Client: What kind of surface does a minibinder have to cover on my target, xanthine-guanine phosphoribosyltransferase?

Target sequence: MSSPNNDDSHVWVTWDDYNRLIEKLALQVYQSGWEFDQILCLARGGVRVGDVMSRIYDVPLGILATSSYREAAGTKQGELDIAQFITITRGTLSGRVLLVDDMVDTGMTFNRVFNHLKEQFPAITELRSAVLWWKGHSQVTPDYFVDKLPTNPWIHQPFEDYDSLRPHQLEAWIRKGSR

Starting 64-residue binder: SLEAFILEVLAGNFEEKRRLVPRLVRAGKRDPARFERVARRVIASGALTRHQRGVLRHLIEEVQ

A model of the two together, with the target as the first chain:
């Protein structure tokens, strides 16, 4: 078992840790005194954060899908694709909006999303960001964050194994008692 | 074998990885060149998911 809390290579986040981080983020936003009308989360990483926070604040939750894509011959590899439409429970994205995700790594996604939102949703009057982890190499400062990490560790989130788990493995996985 | 150990670690659940990753890193640091050679062969094999390849690439860098 890794003993030092400052192991810069790996950060292990249990479900309990993950839930406590969201609660801390919600508290930080509340203590700032800033009031907002809607939460917008980035899928997939921000969905759990957005869900919990929207319940705590009792505000609508919008979901914005993002992905990277490339065109033929790799000439546009690494470009961020942002969904043209947002899934929301009422009206349009407007007013004071809190944008949430799980982390800011390089900041490139947040920059592009911010610009996209300001251009496409002119009814937004204020836009602020909140994340669980802010990595130290990022060029973007989130408005709210729980942990700023001075290095670039691999953050092992509690659902990370699902990126590798495939349907045919589920029976054995369940018998192993995964938690 | 080192290859079998790599595969065991990558297939483990969260708690198994939390326990076994430090052991694998220590084993790799004893002979980083061997670790990299075996790990890259495993990456090239087509047996791993995208996520598992990412983890193993991280470990290659870590053991240097």
């Amino acid at each position: 078992m890794s003993s030092p809390n400052n192991d810069d290579s790996h950060v292990w986040v249990t479900w309990d840790d993950y839930n406590r981080l969201i609660e801390k983020l919600a508290l930080q936003v509340y203590q700032s005194g800033w009031e907002f009308d809607q939460i917008l989360c980035l899928a997939r990483g921000g969905v759990r954060v957005g869900d919990v926070m929207s319940r705590i604040y009792d505000v609508p939750l919008g979901i914005l899908a993002t992905s990277s894509y490339r065109e033929a011959a790799g000439t546009k590899q690494g470009e961020l694709d942002i969904a043209q439409f947002i899934t929301i429970t009422r009206g349009t994205l407007s007013g004071r909006v809190l944008l949430v995700d799980d982390m800011v790594d390089t900041g490139m996604t947040f920059n592009r999303v911010f610009n996209h939102l300001k251009e496409q949703f002119p009814a937004i009057t204020e836009l602020r960001s909140a994340v669980l982890w802010w990595k130290g190499h990022s060029q973007v400062t989130p408005d709210y964050f729980v942990d700023k990490l001075p290095t670039n560790p691999w953050i092992h989130q509690p659902f990370e194994d699902y990126d590798s788990l495939r349907p045919h493995q589920l029976e054995a996985w369940i018998r192993k008692g995964s938690r | 074998s080192l290859e079998a150990f790599i595969l065991e670690v990558l297939a483990g659940n969260f708690e198994e990885k939390r326990r076994l990753v430090p052991r694998l890193v220590r084993a790799g640091k004893r002979d980083p060149a061997r670790f990299e050679r075996v790990a890259r062969r495993v990456i090239a094999s087509g047996a791993l998911t995208r996520h598992q390849r990412g983890v193993l690439r991280h470990l290659i860098e870590e053991v240097q």

Consultant: The site is a patch of strands, bordered by loops and helices, that mixes aromatic and charged side chains. All the structures and binding effects I describe are computed predictions, not measurements. Each mutant is compared with the parent sequence, meaning the best binder so far.

Client: Is the predicted effect of p.Val21Lys, in binder helix 2, positive, negative or null?

Consultant: Val21 has no assignable contacts, since the starting binder has no reliable pose. The predicted effect is negative. The mutant cannot be placed either, so contacts offer no explanation. Val21 stays.

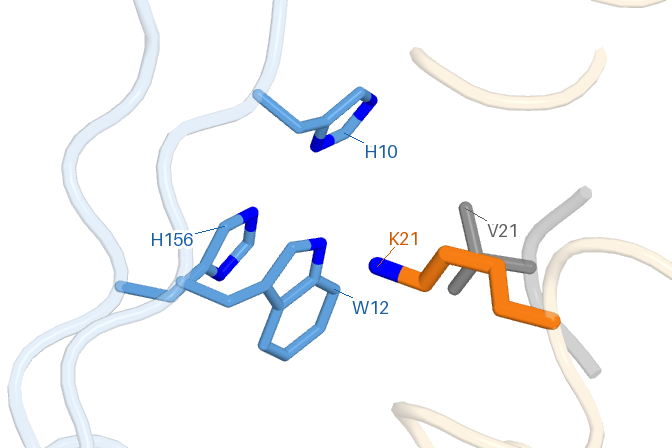
The p.Val21Lys site with target His10, Trp12 and His156; close-ups show old side chains in gray, new ones in orange and target residues in blue. Only one of the repeated predictions is pictured each time, with dashes for its possible hydrogen bonds; some don't hold up in repeat predictions, and the text doesn't count them.

Client: Should I prioritize p.Gly54Ala with p.His58Phe, both in helix 4?

Consultant: Neither old residue has a dependable partner yet. Yes, prioritize it; predicted binding rises sharply. A pose emerges, with Ala54 against target Trp154 and Phe58 against target Ser9, His10, Pro153 and Trp154. Alanine may steady the helix while phenylalanine buries nonpolar surface, though their shares cannot be separated. This becomes the parent sequence.

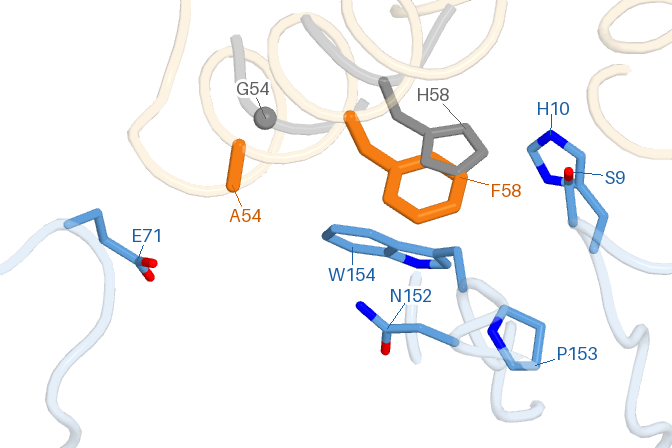
The p.Gly54Ala and p.His58Phe mutations with target Ser9, His10, Pro153 and Trp154.

Client: Does p.Lys17Arg show enhanced affinity over the parent sequence?

Consultant: Lys17, in helix 2, rests on target Trp12 and forms a salt bridge with Asp161. Yes, predicted affinity is enhanced. Arg17 keeps both and also pairs with target Glu160, probably because its broad guanidinium group can span neighboring carboxylates. Binder His51 gains a hydrogen bond to target Glu160, while binder Thr49 loses one to target Ser164. Arg17 is carried forward.

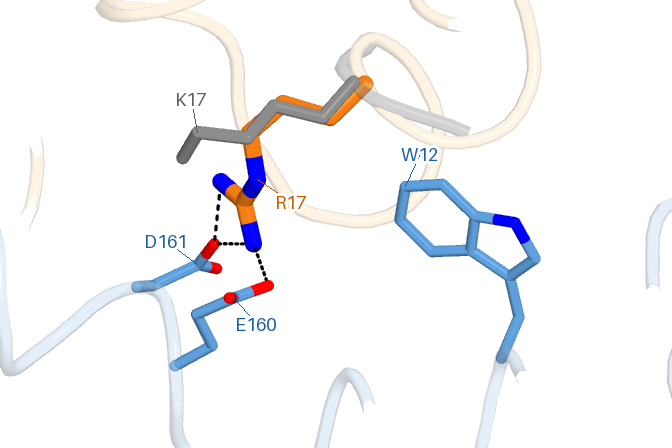
The p.Lys17Arg mutation with target Trp12, Glu160 and Asp161.

Client: What is the effect of p.Phe14Tyr with p.Arg17Lys?

Consultant: Phe14, in helix 2, nestles among target Trp12, Val13, Thr14, His156 and Pro158, with a backbone hydrogen bond to Asp161. Arg17 bridges the acidic pair. The predicted effect is strongly negative, and no reliable pose remains. The earlier parent sequence docked with Lys17, which points to tyrosine: its hydroxyl may not fit this pocket.

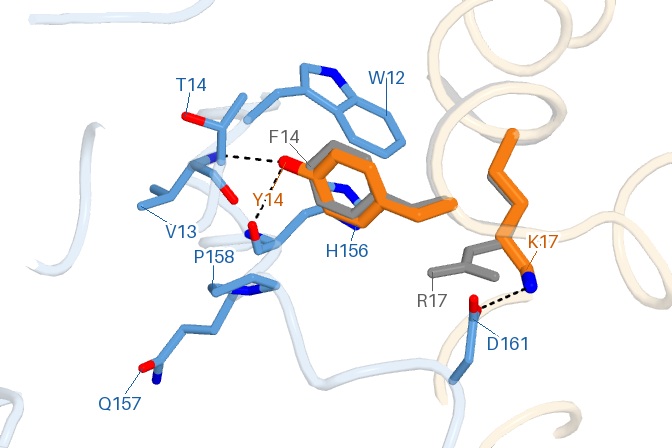
The p.Phe14Tyr and p.Arg17Lys mutations with target Trp12, His156, Pro158 and Asp161.

Client: Is p.Arg50Trp with p.Ala54Met worth prioritizing?

Consultant: In helix 4, Arg50 has no lasting partner, and Ala54 sits against target Trp154. No, deprioritize it; predicted binding falls steeply. Trp50 reaches target Arg70, but Met54 only grazes Trp154, and binder His51 loses its hydrogen bond. Added bulk at either position may displace the helix.

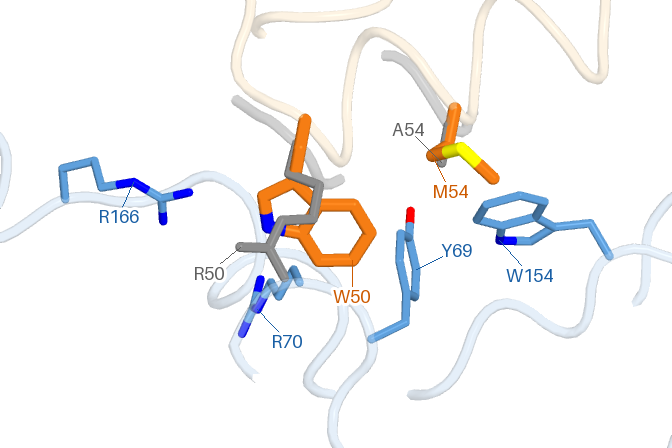
The p.Arg50Trp and p.Ala54Met mutations with target Tyr69, Arg70, Trp154 and Arg166.

Client: Does p.Arg19Gln with p.Glu62Trp enhance affinity?

Consultant: Arg19, in helix 2, just brushes target Asn5. Glu62, in helix 4, contacts target Ser9 and hydrogen-bonds to His10, despite the like charge of nearby Asp7. No, predicted affinity is greatly diminished, with no trustworthy pose. Losing the Glu62 hydrogen bond is a plausible cause, but neither mutation is isolated.

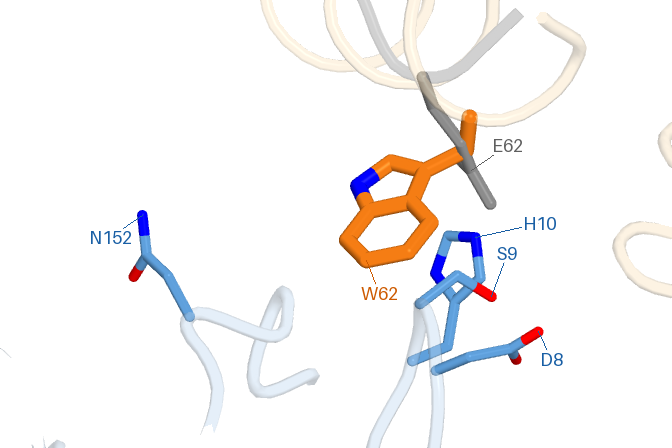
The p.Glu62Trp mutation with target Asp8, Ser9, His10 and Asn152.

Client: Is p.Phe58Met positive, negative or null?

Consultant: Phe58 lies across target Ser9, His10, Pro153 and Trp154. The prediction is strongly negative, and the binder no longer settles in place. Methionine is also nonpolar, so I infer that this patch needs the broad, rigid face of a phenyl ring.

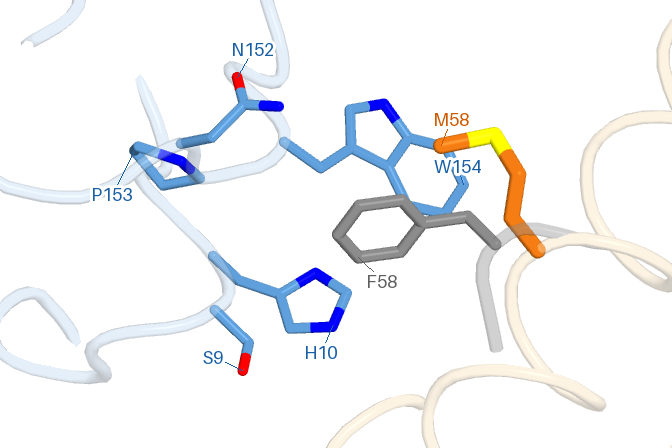
The p.Phe58Met mutation with target Ser9, His10, Pro153 and Trp154.

Client: Should I put p.Arg18Met with p.Glu62Lys high on my list?

Consultant: Arg18, in helix 2, hydrogen-bonds to target Ser3, makes a backbone hydrogen bond with Asn5, and leans on Asn5 and Trp12. Glu62 bonds to target His10. No; predicted binding drops far, and the pose becomes uncertain. Lysine might have complemented target Asp7, but both original polar groups are gone, and either loss could be responsible.

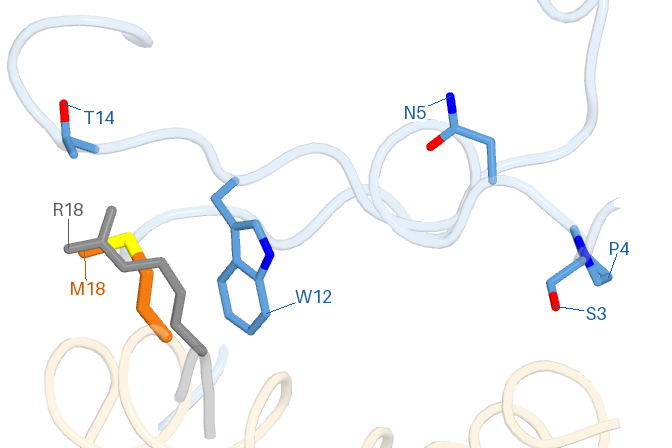
The p.Arg18Met mutation with target Ser3, Pro4, Asn5 and Trp12.

Client: Does p.Val21Ile with p.Val25Ile improve on the parent sequence?

Consultant: Along helix 2, Val21 touches target His10 and Trp12, while Val25 skims His10. No, predicted affinity is comparable. The isoleucines keep the same partners, so their extra carbons apparently add little. Binder Arg18 also lets go of target Ser3 and Asn5. The valines stay.

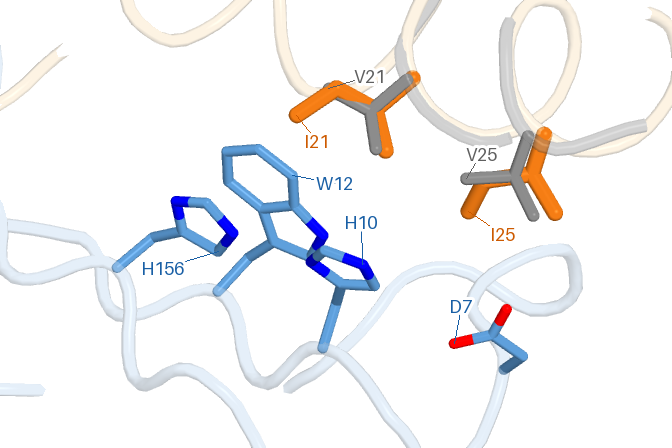
The p.Val21Ile and p.Val25Ile mutations with target Asp7, His10, Trp12 and His156.

Client: Which way does p.Arg18Ser move affinity?

Consultant: In the parent sequence, Arg18 engages target Ser3, Asn5 and Trp12. The predicted effect is strongly negative. Ser18 retains only Trp12, and binder His51 loses its bond to target Glu160. The isoleucine mutant gave up Ser3 and Asn5 without a net penalty, so arginine's length or charge may matter more than those contacts.

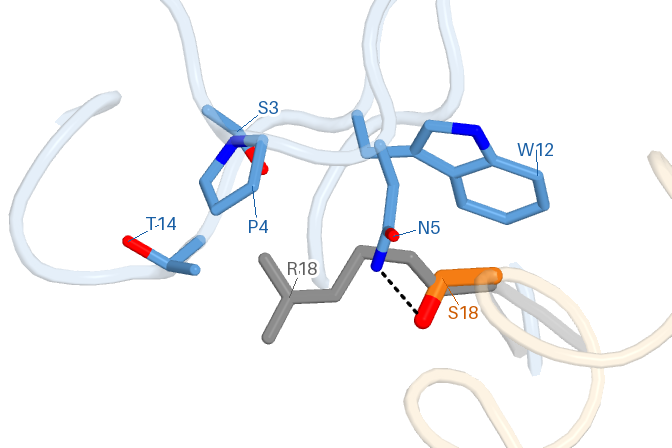
The p.Arg18Ser mutation with target Ser3, Asn5, Trp12 and Thr14.

Client: Should I prioritize p.His51Trp?

Consultant: His51, in helix 4, fits against target Trp154, Glu160 and Asp163 and hydrogen-bonds to Glu160. No, deprioritize it; predicted binding falls. Trp51 keeps those neighbors and adds target Ser164, but the hydrogen bond disappears and binder Ala54 leaves target Trp154. The larger ring probably props the helix away.

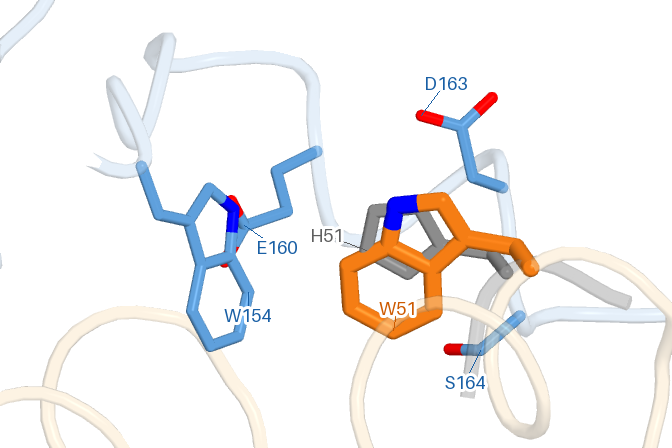
The p.His51Trp mutation with target Trp154, Glu160, Asp163 and Ser164.

Client: Is affinity enhanced by p.Phe14Lys with p.Phe58His?

Consultant: Phe14 fills the pocket by target Trp12, and Phe58 covers the patch by Pro153. No, predicted affinity is much diminished. Lys14 finds hydrogen bonds to the backbone of target Val13, His156 and Gln157, but loses Thr14 and Pro158. His58 keeps only target Trp154, and binder Arg18 releases target Ser3 and Asn5. The new polar bonds seem a poor exchange for the combined loss of packing.

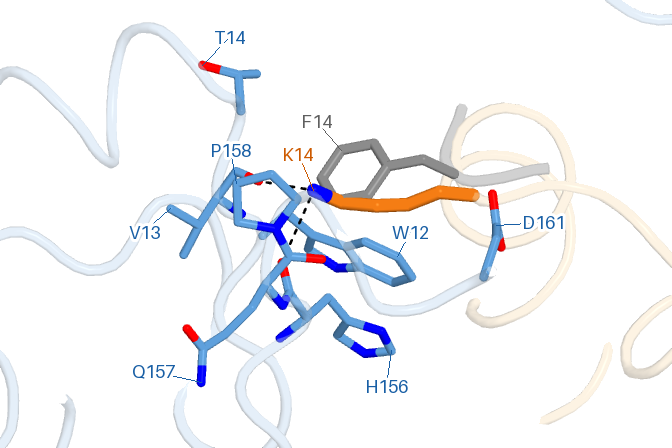
The p.Phe14Lys mutation with target Trp12, Val13, His156 and Gln157.

Client: Is p.Asn13Asp with p.Arg18Lys positive, negative or null?

Consultant: Asn13, in a loop, rests on target Trp173, and Arg18 contacts target Ser3, Asn5 and Trp12. The predicted effect is about null. Asp13 keeps Trp173 and adds a salt bridge to target Lys176, Lys18 keeps only Trp12, and binder His51 loses its hydrogen bond. Serine caused those same losses and fared far worse, so either lysine's length and charge suffice or the new bridge compensates. The parent sequence stands.

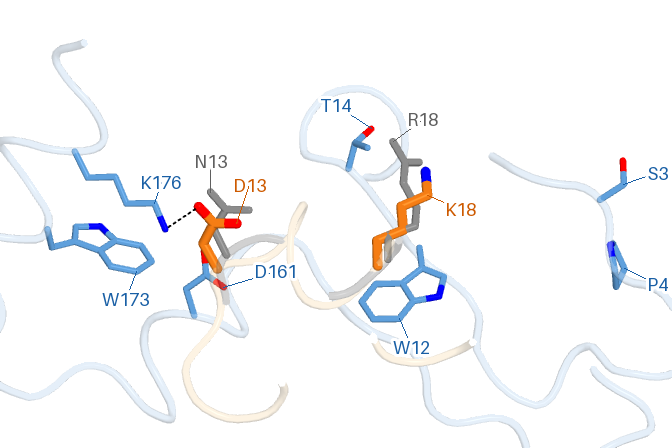
The p.Asn13Asp and p.Arg18Lys mutations with target Trp12, Trp173 and Lys176.

Client: Does p.Thr49Val with p.Val55Leu deserve priority?

Consultant: Thr49, in a loop, touches target Ser164 and Arg166, and Val55, in helix 4, touches target Trp154. Yes; predicted binding rises. Val49 keeps both partners, and Leu55 extends to target His156 while retaining Trp154, although binder Arg18 loses its hydrogen bonds. Threonine's hydroxyl had already lost its target partner, and leucine offers more reach, so either could help. Both enter the parent sequence.

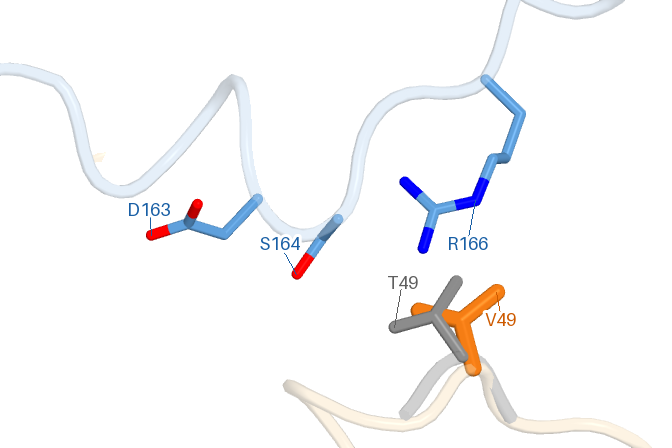
The p.Thr49Val mutation with target Asp163, Ser164 and Arg166.

Client: Does p.Phe14Leu with p.Arg18Leu show enhanced affinity?

Consultant: Phe14 still occupies its pocket, and Arg18 now lies against target Asn5 and Trp12. No, predicted affinity is greatly diminished, with no dependable pose. Leucine may underfill the pocket at 14 or miss the charge at 18; this mutant cannot say which.

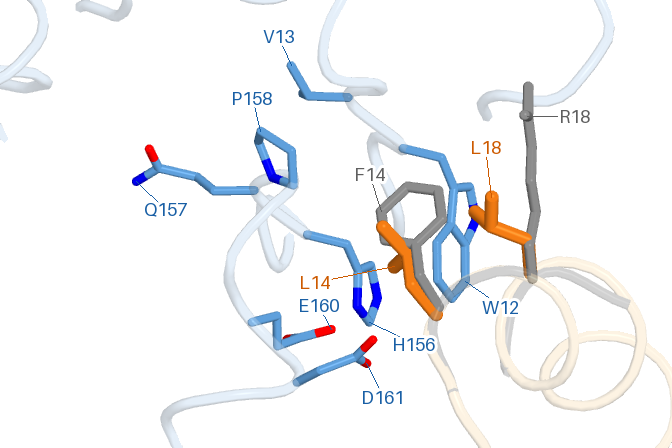
The p.Phe14Leu and p.Arg18Leu mutant laid onto the parent sequence's pose, with target Trp12, His156, Pro158 and Asp161.

Client: Which design comes out best overall?

Consultant: The one combining p.Lys17Arg, p.Thr49Val, p.Gly54Ala, p.Val55Leu and p.His58Phe. It is predicted to bind far better than the start, with a confidently modelled interface.

Its sequence: SLEAFILEVLAGNFEERRRLVPRLVRAGKRDPARFERVARRVIASGALVRHQRALLRFLIEEVQ

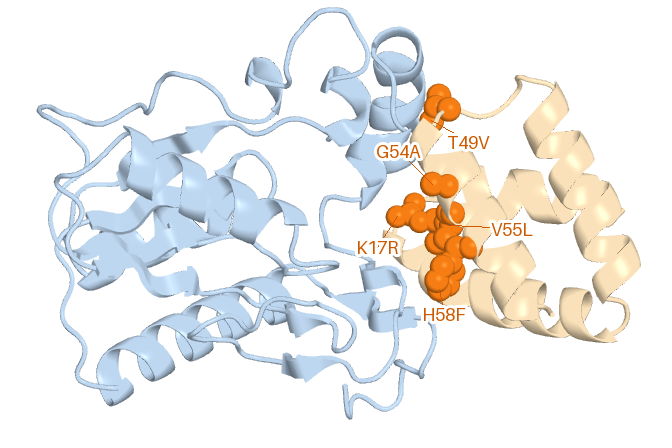
The whole final complex, with the target pale blue, the binder pale orange and side chains that differ from the start as orange spheres.

Client: So what does this target want from a binder?

Consultant: The predictions favor two phenylalanine anchors: Phe14 among target Trp12, His156 and Pro158, and Phe58 across target His10, Pro153 and Trp154. They favor arginine at binder position 17, facing target Glu160 and Asp161, and probably a long, positive side chain at 18, beside target Trp12. Around target Trp154, they favor histidine at 51, small alanine at 54 and leucine at 55, although the last two were each adopted alongside another mutation. Valine suits 21 and 49, and Glu62 seems worth keeping for its bond to target His10.

They argue against replacing either anchor, even conservatively, against serine at 18 or tryptophan at 51, and against enlarging 50 and 54 together. Extra contacts seem to offer little when they cost the close fit around the target's tryptophans.